The target is a transcription elongation factor NusA-like protein from the Asgard group, possibly a single domain of it.

Target sequence: MKLPICVIDAQTNTLCRKCKQLYREGKISDIDIEISKIIIDASKSSKDLKGISFYSSYELSDVVMVITRKQDVALLSSPEIVDKIKQNTQKEVRFLEKTNNPKKLVESLLDPVPIVNVTTLYLPPFSDKEYKIEIEKKFKGKLPIPEEIIVQTITSVLDTEAYIEFV

Starting antibody Fv, numbered sequentially along each chain: VH: QVQLQQSGAELVRPGTSVKVSCKASGYNFEDSELEWIKQRPGQGLEWIGVIDPEDGDTNYNEKFRVKATLTADKSSSTAYMQLSSLTSDDSAVYFCARFPLFYWGQGTLVTVSA VL: DIVMTQAAPSVPVTPGESVSISCRSSKSLDDSPLGNALFWFLQRPGQSPQVLIYRASDRASGVPDRFSGSGSGTAFTLRISRVEAEDVGVYYCMQNYDDDNTFGSGTRLEIK

Folding the sequences together gives this model.
């Protein structure tokens, strides 16, 4: 089992020195800890959960994004896990495969709405990256999740600014 | 089953050094910090320090920073504590414990006698 | 250094009755949102210490529900209801708020 905190920390509800430092630095969050504890509790009754990988999570304005392996989504989507996350956050839960590819990430967020293109922009003076996401104008107002959530997800997951352009 | 097996009692002379071992089994040794605790006869518990077996990182109680040296050997799943420049004040039982102190070794008695 | 104080070196009790053991810290142990960084241990005669309570109020696995912890900030209490003969020993509090852990001096539970 892989968690964003040590397995022993989730089991004992006590952060070790290194995880406590990561928490204070903002590299792990309250939602990371809470989901890790939920997974540990669920694993007491489901041996299949002992092999999963939970990498990170992001609590956005109306959704909690959970980053995992594609093969782990079915196990982690169980009502025992998802319902507890919803109860604690009052937000919907979505699972995303870990990726560094902005096109793949956007495709997973927008499915079944197609994207036209994702362009990487390099902005002066320091060549900072930014992603431009092009979607057909006929889908404006018809996205499966709000535009601000798409942008928040990309910014959080890829640590890179992004914007949507309808063409 | 998590177990921490410590080395046997030591009778040593003042001014010498001693090394106590703590062998871990029943879990992945690199996944948890190990802590060391001193208890003088008839007295309370004193925290000595902690070691992360993954990278050998340590943190010590300032009282023990010069007295104790913590090390870990990944290949044998064994943590060590060396006590230097022994005096009668070092006569105690020494425990190792797995973070966050849910599993304790049986203790090692160190007696410093002229 | 955070100083942990257990003012009572011993507490007498009649079997079947309840007892409370107090612990105070020189600094707040409220590590919000992580909770209170306080542990309770029992050391029975001739044995290694055993954790009873962590995070001030959470019982460790296998610990009977007649043990309960309460308090926050700088003042904490361990309550033992319906005391049994096997509860005899020394009770220690410990803080793990900063990188250096410290124990209280211990409180011996004695049967009258």
């Amino acid at each position: 089992m892989k968690l964003p905190i040590c397995v022993i920390d989730a089991q004992t509800n006590t952060l070790c020195r290194k995880c406590k430092q990561l928490y204070r630095e903002g590299k792990i969050s309250d939602i990371d800890i809470e989901i890790s504890k939920i997974i540990i509790d669920a694993s007491k009754s489901s041996k299949d959960l002992k092999g999963i990988s939970f990498y990170s999570s992001y609590e956005l304005s109306d959704v909690v994004m959970v980053i995992t392996r594609k093969q782990d989504v079915a196990l982690l989507s169980s009502p025992e896990i998802v319902d507890k996350i919803k109860q604690n956050t009052q937000k919907e839960v979505r699972f995303l495969e870990k990726t560094n590819n902005p096109k793949k990430l956007v495709e997973s967020l927008l499915d079944p709405v197609p994207i036209v293109n994702v362009t990487t922009l390099y902005l002066p003076p320091f060549s900072d990256k930014e992603y431009k996401i092009e979607i057909e104008k006929k889908f404006k107002g018809k996205l499966p999740i709000p535009e601000e959530i798409i942008v928040q997800t990309i910014t959080s997951v890829l640590d890179t600014e992004a914007y949507i352009e309808f063409v | 089953q998590v177990q921490l097996q410590q080395s046997g009692a030591e009778l040593v002379r003042p001014g010498t050094s001693v090394k106590v071992s703590c062998k871990a089994s029943g879990y992945n040794f690199e996944d948890s910090e190990l802590e060391w605790i001193k208890q003088r006869p008839g007295q309370g518990l004193e925290w000595i320090g902690v070691i992360d077996p993954e990278d050998g990182d340590t943190n010590y109680n300032e009282k023990f920073r010069v007295k104790a040296t913590l090390t870990a050997d990944k290949s044998s799943s064994t943590a060590y504590m060396q006590l230097s420049s022994l005096t009668s004040d070092d006569s105690a039982v020494y425990f190792c414990a797995r973070f966050p102190l849910f599993y304790w070794g049986q203790g090692t008695l160190v007696t410093v006698s002229a | 250094d955070i100083v942990m104080t257990q003012a009572a070196p011993s507490v007498p009790v009649t079997p079947g009755e309840s007892v409370s053991i107090s612990c105070r810290s020189s600094k707040s142990l409220d590590d919000s949102p992580l909770g209170n960084a306080l542990f309770w241990f029992l050391q029975r005669p001739g044995q290694s210490p055993q954790v009873l309570i962590y995070r001030a109020s959470d019982r460790a696995s296998g610990v009977p529900d007649r043990f309960s912890g309460s308090g926050s900030g700088t003042a904490f209490t361990l309550r033992i209801s319906r005391v049994e003969a096997e509860d005899v020993g020394v009770y220690y509090c410990m803080q793990n708020y900063d990188d250096d852990n410290t124990f209280g001096s211990g409180t011996r539970l004695e049967i009258k």

Every structure and outcome here is a computed prediction, with no binding measurement behind it.

The first candidate makes the heavy-chain replacement S32K in CDR-H1, where the serine only grazes target I8. The predicted effect is strongly negative, and the starting design remains the incumbent. The complex cannot be modelled with confidence, so there are no new contacts to read. A long, charged side chain may fit poorly beside the hydrophobic I8.

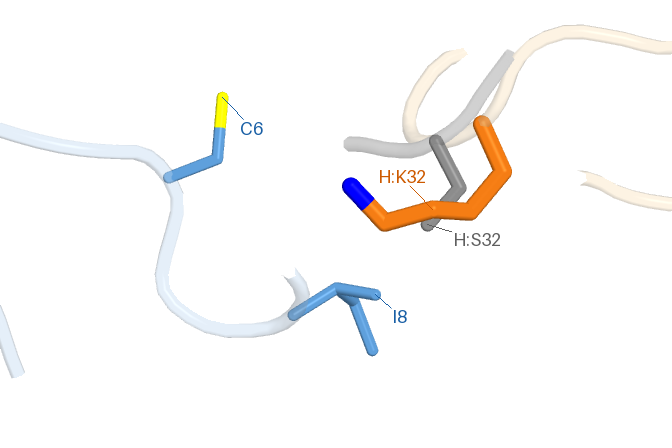
Heavy-chain S32K near target C6 and I8, with the old side chain gray, the new one orange and target residues blue. Throughout, dashed lines are the polar contacts of just the one model drawn; a bond that most other predictions lack is treated as absent in the text.

Next, heavy-chain S32Y is paired with heavy-chain F102L in CDR-H3. The serine lies at the edge of target I8, and the phenylalanine rests against target T12. This candidate is expected to be a weaker binder and is dropped. Again no reliable arrangement emerges. Crowding at position 32 or loss of the ring against T12 could be responsible.

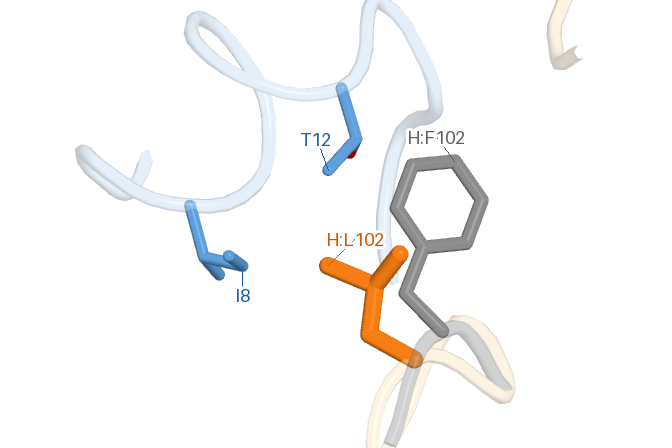
Heavy-chain F102L with target I8 and T12.

Heavy-chain P100S replaces a CDR-H3 proline that sits against target T12 and T14. The replacement is predicted to be highly deleterious, so the proline stays. The binding geometry becomes uncertain. Proline both restrains the backbone and offers a nonpolar surface, and serine probably gives up both advantages.

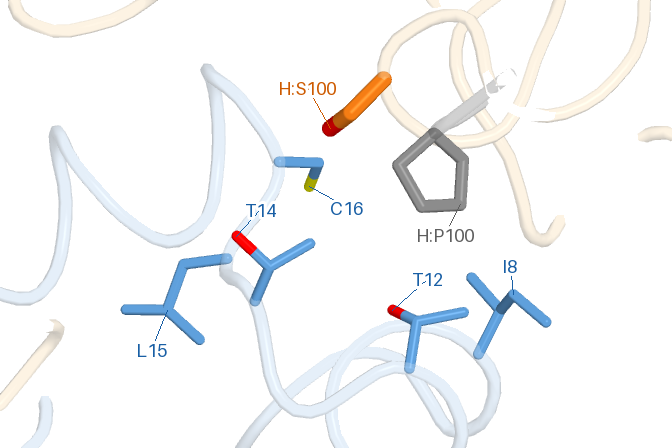
Heavy-chain P100S with target I8, T12, T14, L15 and C16.

Heavy-chain D31E lengthens a CDR-H1 acid that brushes target I8. The predicted effect is neutral, and the incumbent stands. The glutamate makes only glancing contact with target C6 and I8, which suggests a peripheral position with room for an extra methylene.

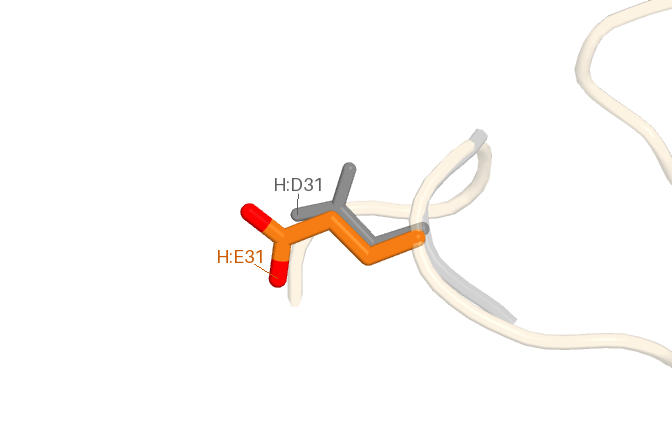
Heavy-chain D31E, with no target residue near enough to be drawn.

The following candidate combines heavy-chain N59Y in CDR-H2 with light-chain P33I in CDR-L1. The asparagine lies against target R17 and the proline against target Y23. The predicted effect is positive, and both replacements enter the incumbent. The tyrosine keeps the R17 contact, while the isoleucine reaches the helical target residues D30 and I33. Heavy-chain E33 gains contact with target C16 and hydrogen bonds to the backbone of R17 and K18, although heavy-chain V50 leaves R17 and light-chain L34 leaves Y23. An aromatic ring suits an arginine neighbour, and isoleucine suits a hydrophobic one, so either replacement may contribute.

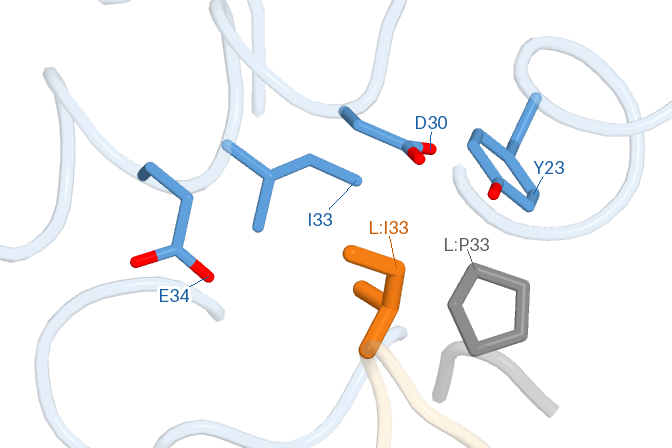
Light-chain P33I with target Y23, D30, I33 and E34.

Light-chain L34E puts an acid in CDR-L1 where leucine meets target L15. A weaker binder is expected, and the leucine is retained. The glutamate touches target T14 and L15 and hydrogen bonds to the L15 backbone, but light-chain I33 loses target D30 and light-chain D98 loses its backbone hydrogen bond to target K20. The new bond probably cannot repay the cost of stripping water from a carboxylate beside a hydrophobic residue.

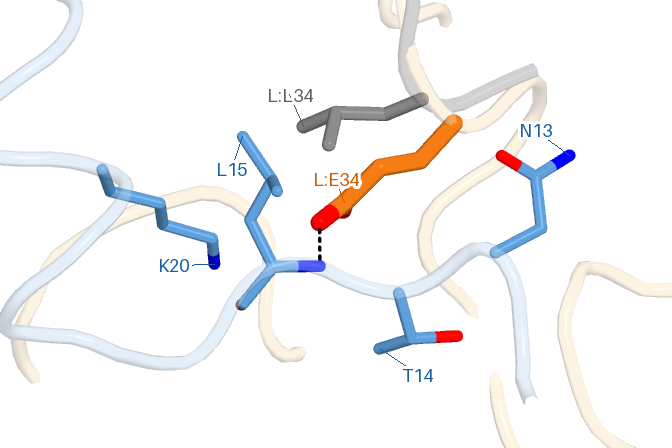
Light-chain L34E with target N13, T14, L15 and K20.

Heavy-chain F99Y comes together with light-chain D98S. The CDR-H3 phenylalanine nestles among target I8, T14, L15 and C16, and the CDR-L3 aspartate has its backbone hydrogen bond to target K20. The pair is predicted to be severely deleterious and is discarded. The tyrosine hydrogen bonds to target D9 and T14 and to the backbone of L15 and C16, while the serine scarcely reaches K20. Heavy-chain D57 gains contact with target K18, but heavy-chain E33 loses its bonds to the R17 and K18 backbone. The hydroxyl may shift the ring in a snug site, or the aspartate may be missed beside the lysine. Either way, added hydrogen bonds do not guarantee improvement.

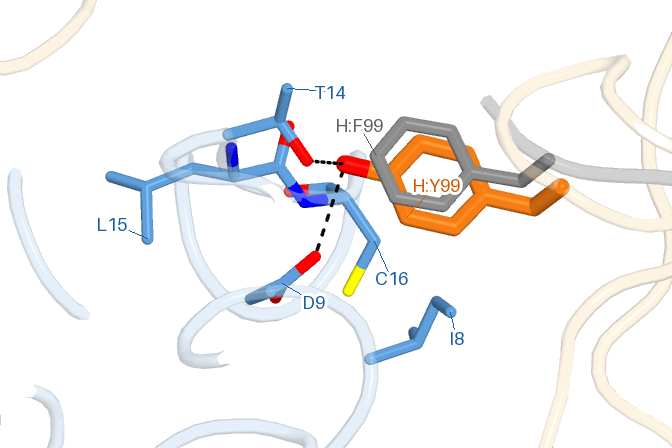
Heavy-chain F99Y with target I8, D9, T14, L15 and C16.

In heavy-chain Y59K with light-chain F39L, one replaced ring lies against target R17 and the other, in CDR-L1, skims target T14. The predicted effect is strongly negative, and neither is kept. The lysine still contacts R17, the leucine has no lasting target contact, and light-chain Y97 gains a backbone hydrogen bond to target K20. Repulsion between lysine and arginine is plausible, as is loss of structural support from F39.

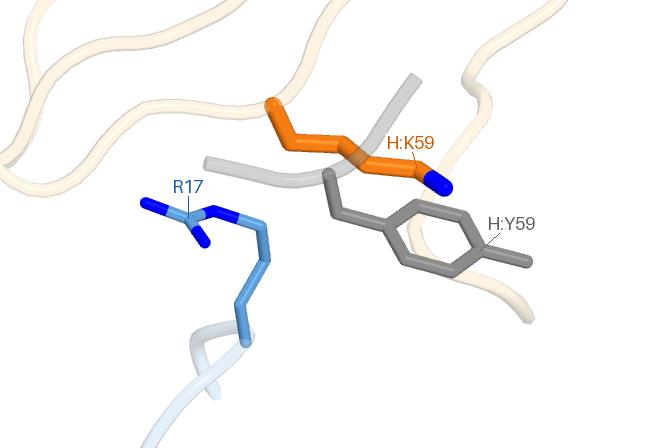
Heavy-chain Y59K with target R17.

Heavy-chain S32L is joined by light-chain Y54D in the framework. The serine lightly touches target I8, as the tyrosine does target T12 and T14. This combination is predicted to be deleterious and is set aside. The leucine now presses against I8, while the aspartate falls out of contact. Light-chain I33 and L34 gain backbone hydrogen bonds to target K37 and N13, respectively, and heavy-chain E33 loses its bond to the target K18 backbone. Bulk at position 32 may again be a problem, though removing the tyrosine could also explain the result.

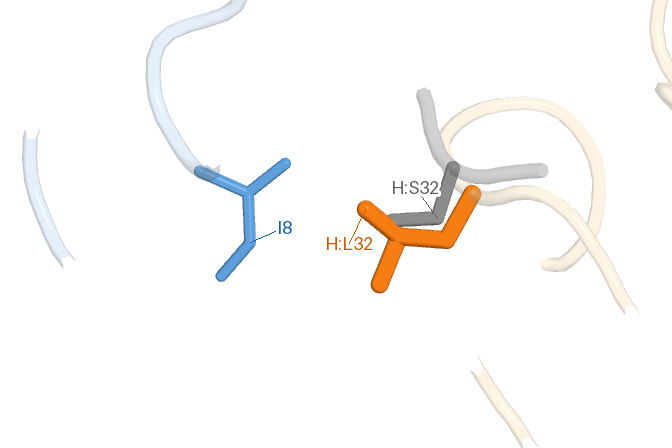
Heavy-chain S32L with target I8.

Light-chain S32G removes a CDR-L1 side chain that has no consistent contact with the target. The replacement is predicted to be beneficial and joins the incumbent. The glycine makes no steady contact either. Light-chain Y97 gains a backbone hydrogen bond to target K20, while heavy-chain E33 loses target C16 and its bond to the K18 backbone. These contacts do not explain the gain; perhaps glycine lets the loop adopt a more comfortable shape.

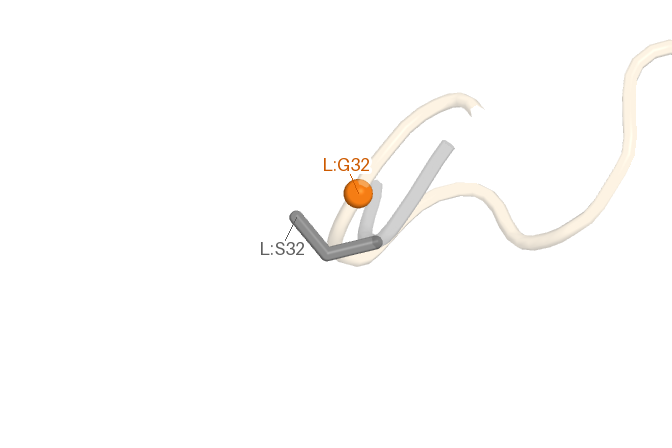
Light-chain S32G, with no target residue close enough to appear.

Light-chain D31L replaces an aspartate that formed salt bridges with target K20 and R24 at the start but has no stable contact in the incumbent. Predicted binding is essentially unchanged, so the aspartate stays. The leucine grazes target Y23, and heavy-chain E33 regains target C16. Light-chain L34 trades target N13 for I33, and the light-chain Y97 backbone bond moves from K20 to R24. The charge appears dispensable in this setting.

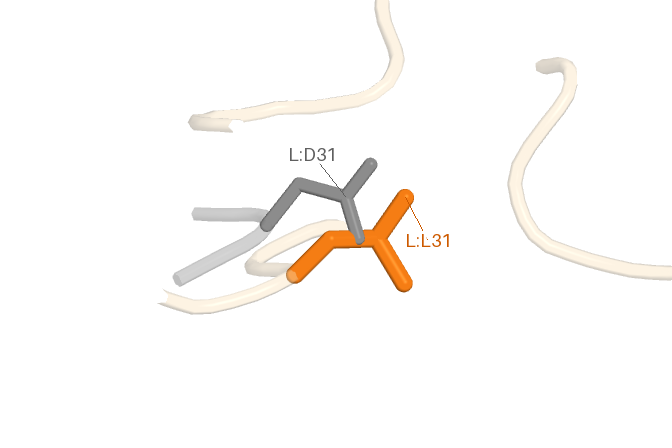
Light-chain D31L, with no target residue within drawing range.

Another candidate carries heavy-chain Y59E and light-chain N96Y. The tyrosine lies alongside target R17, and the CDR-L3 asparagine has a backbone hydrogen bond to target K20. It is expected to be a weaker binder, leaving the incumbent in place. The glutamate touches R17 without forming a salt bridge, and the new tyrosine keeps the K20 bond and adds target T14. Light-chain D31 pairs with target R24, but light-chain D99 loses its R24 salt bridge and light-chain D98 its K20 bond. Position 59 may favor a ring over either charge, or the bulk at 96 may disturb CDR-L3.

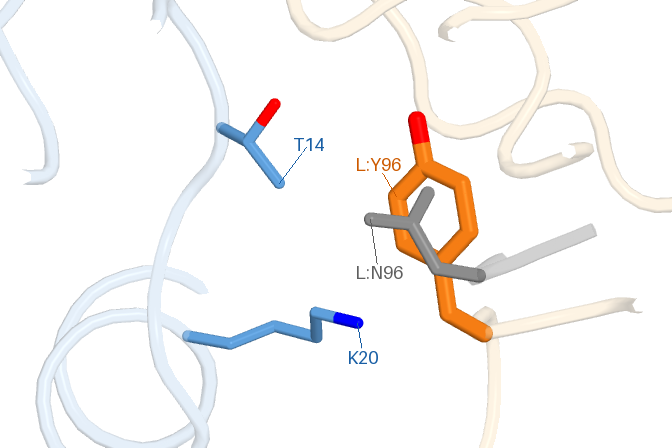
Light-chain N96Y with target T14 and K20.

Light-chain F39G and Y97N remove two rings, the first just reaching target T14 and the second on a residue whose backbone bonds to target K20. The predicted effect is negative, and both rings are retained. The glycine has no steady contact, and the asparagine only brushes K20. Light-chain I33 slides from target D30 and I33 to L15 and Y23, and light-chain D98 loses its K20 bond. This rearrangement suggests that one or both rings help position the light-chain loops.

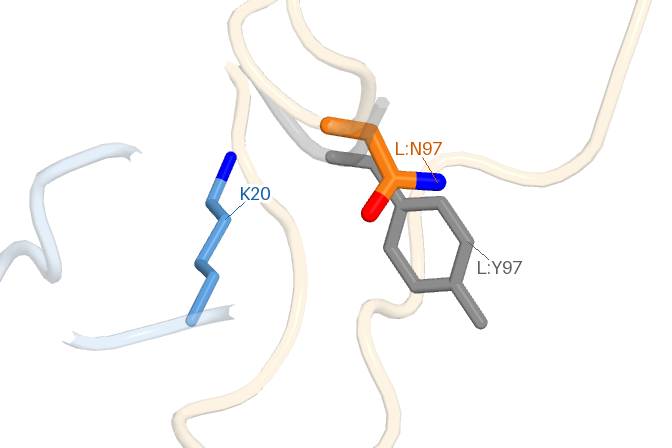
Light-chain Y97N with target K20.

Light-chain D31L returns alongside light-chain D99L. The first aspartate has no steady target partner, while the second, in CDR-L3, forms a salt bridge with target R24. A stronger binder is expected, and this candidate becomes the incumbent. L31 skims target Y23, and L99 lies against the helical target residues R17, K20 and Q21. Heavy-chain E33 gains contact with target C16 and R17 and a bond to the K18 backbone, while heavy-chain P100 loses T14 and light-chain Y97 loses its K20 bond. Since D31L alone was neutral on the same incumbent, D99L probably drives the gain. Arginine, lysine and glutamine have nonpolar stems, and covering them may be worth more than an exposed salt bridge.

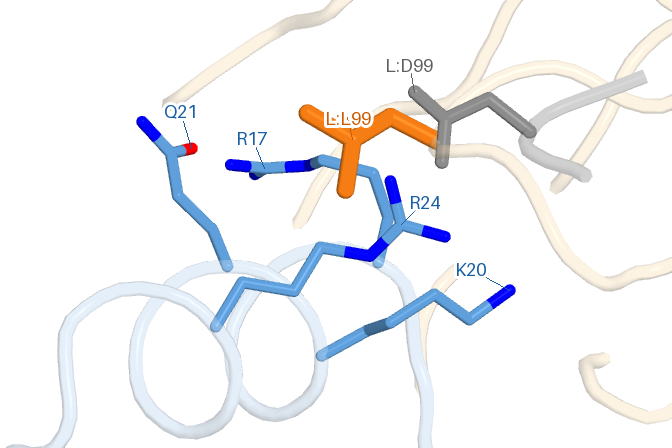
Light-chain D99L with target R17, K20, Q21 and R24.

Light-chain Y97K alters a residue whose backbone now hydrogen bonds to target R24. The replacement is predicted to be neutral and is not adopted. Lysine preserves that bond, as makes sense for an interaction that uses the main chain.

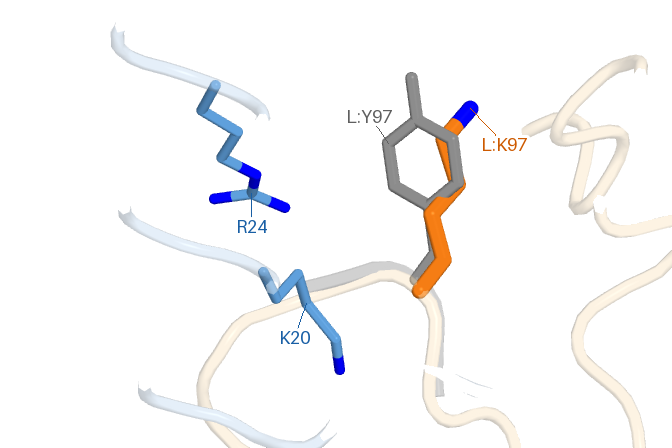
Light-chain Y97K with target K20 and R24.

Heavy-chain S32T adds a methyl group to the serine bordering target I8. The predicted effect is negligible, and the serine remains. Threonine makes the same light contact. Set beside the lysine, tyrosine and leucine candidates, this suggests a preference for small side chains here, although only lysine and threonine were tried alone.

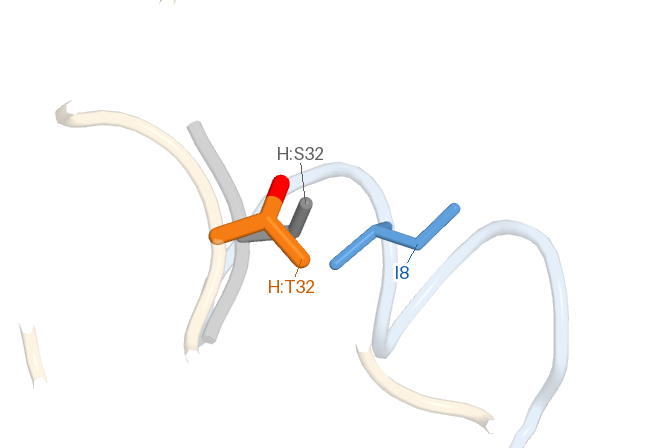
Heavy-chain S32T with target I8.

Heavy-chain D31E is combined with light-chain L99D. The aspartate grazes target I8, and the leucine covers target R17, K20 and Q21. The pair is predicted to be deleterious and is rejected. The glutamate still only brushes I8, while D99 touches R17 and restores the R24 salt bridge but leaves K20 and Q21. Heavy-chain P100 regains target T14, yet heavy-chain E33 and V50 lose packing against R17, and E33 loses its K18 backbone bond. Heavy-chain D31E was neutral in the starting design, so losing the leucine is the likely cause.

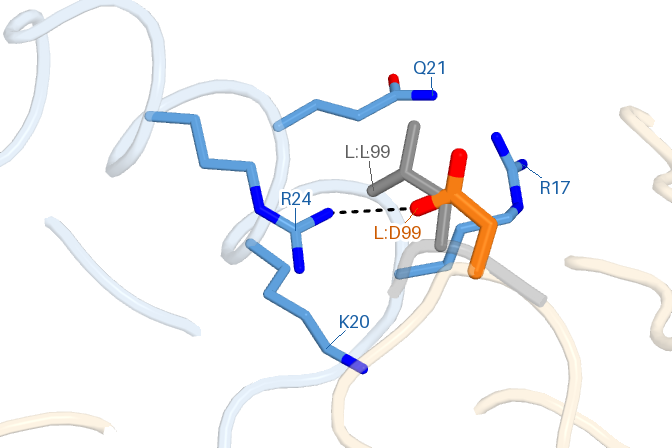
Light-chain L99D with target R17, K20, Q21 and R24.

The best design overall carries heavy-chain N59Y and light-chain D31L, S32G, P33I and D99L. It is expected to be a much stronger binder than the starting design, and its interface is modelled with confidence.

Final sequence: VH: QVQLQQSGAELVRPGTSVKVSCKASGYNFEDSELEWIKQRPGQGLEWIGVIDPEDGDTYYNEKFRVKATLTADKSSSTAYMQLSSLTSDDSAVYFCARFPLFYWGQGTLVTVSA VL: DIVMTQAAPSVPVTPGESVSISCRSSKSLDLGILGNALFWFLQRPGQSPQVLIYRASDRASGVPDRFSGSGSGTAFTLRISRVEAEDVGVYYCMQNYDLDNTFGSGTRLEIK

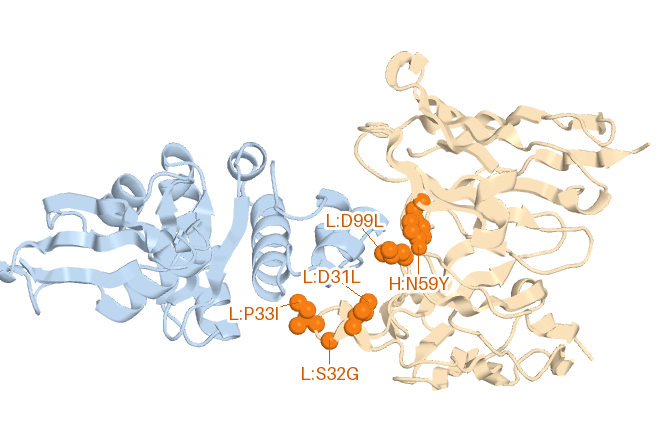
The whole final complex, with the target pale blue, the binder pale orange and side chains that differ from the start as orange spheres.

The predictions favor a binder that meets target R17 and K18 with both charge and packing. Heavy-chain E33 and D57 form salt bridges with R17, and heavy-chain D52 and D55 with K18, although none of these acids was varied. Heavy-chain V50 and Y59 flank R17. Light-chain 99 favors leucine over aspartate across R17, K20 and Q21, while the backbone of light-chain 96 to 98 and the D98 carboxylate engage K20 and R24.

Around target I8, T12 and the loop from N13 to C16, the predictions favor nonpolar side chains: heavy-chain F99, P100 and F102, and light-chain L34, with light-chain R55 also contacting N13. Light-chain I33 extends the interface to target D30, I33 and E34, and glycine is preferred to serine just before it. Heavy-chain 31 and light-chain 31 and 97 tolerate the single replacements tried.

The clearest things to avoid are lysine at heavy-chain 32, serine at heavy-chain 100 and glutamate at light-chain 34. Paired replacements add more tentative cautions against bulk at heavy-chain 32, a hydroxyl on heavy-chain F99, either charge at heavy-chain 59, and removal of the rings at heavy-chain 102 or light-chain 39 and 54.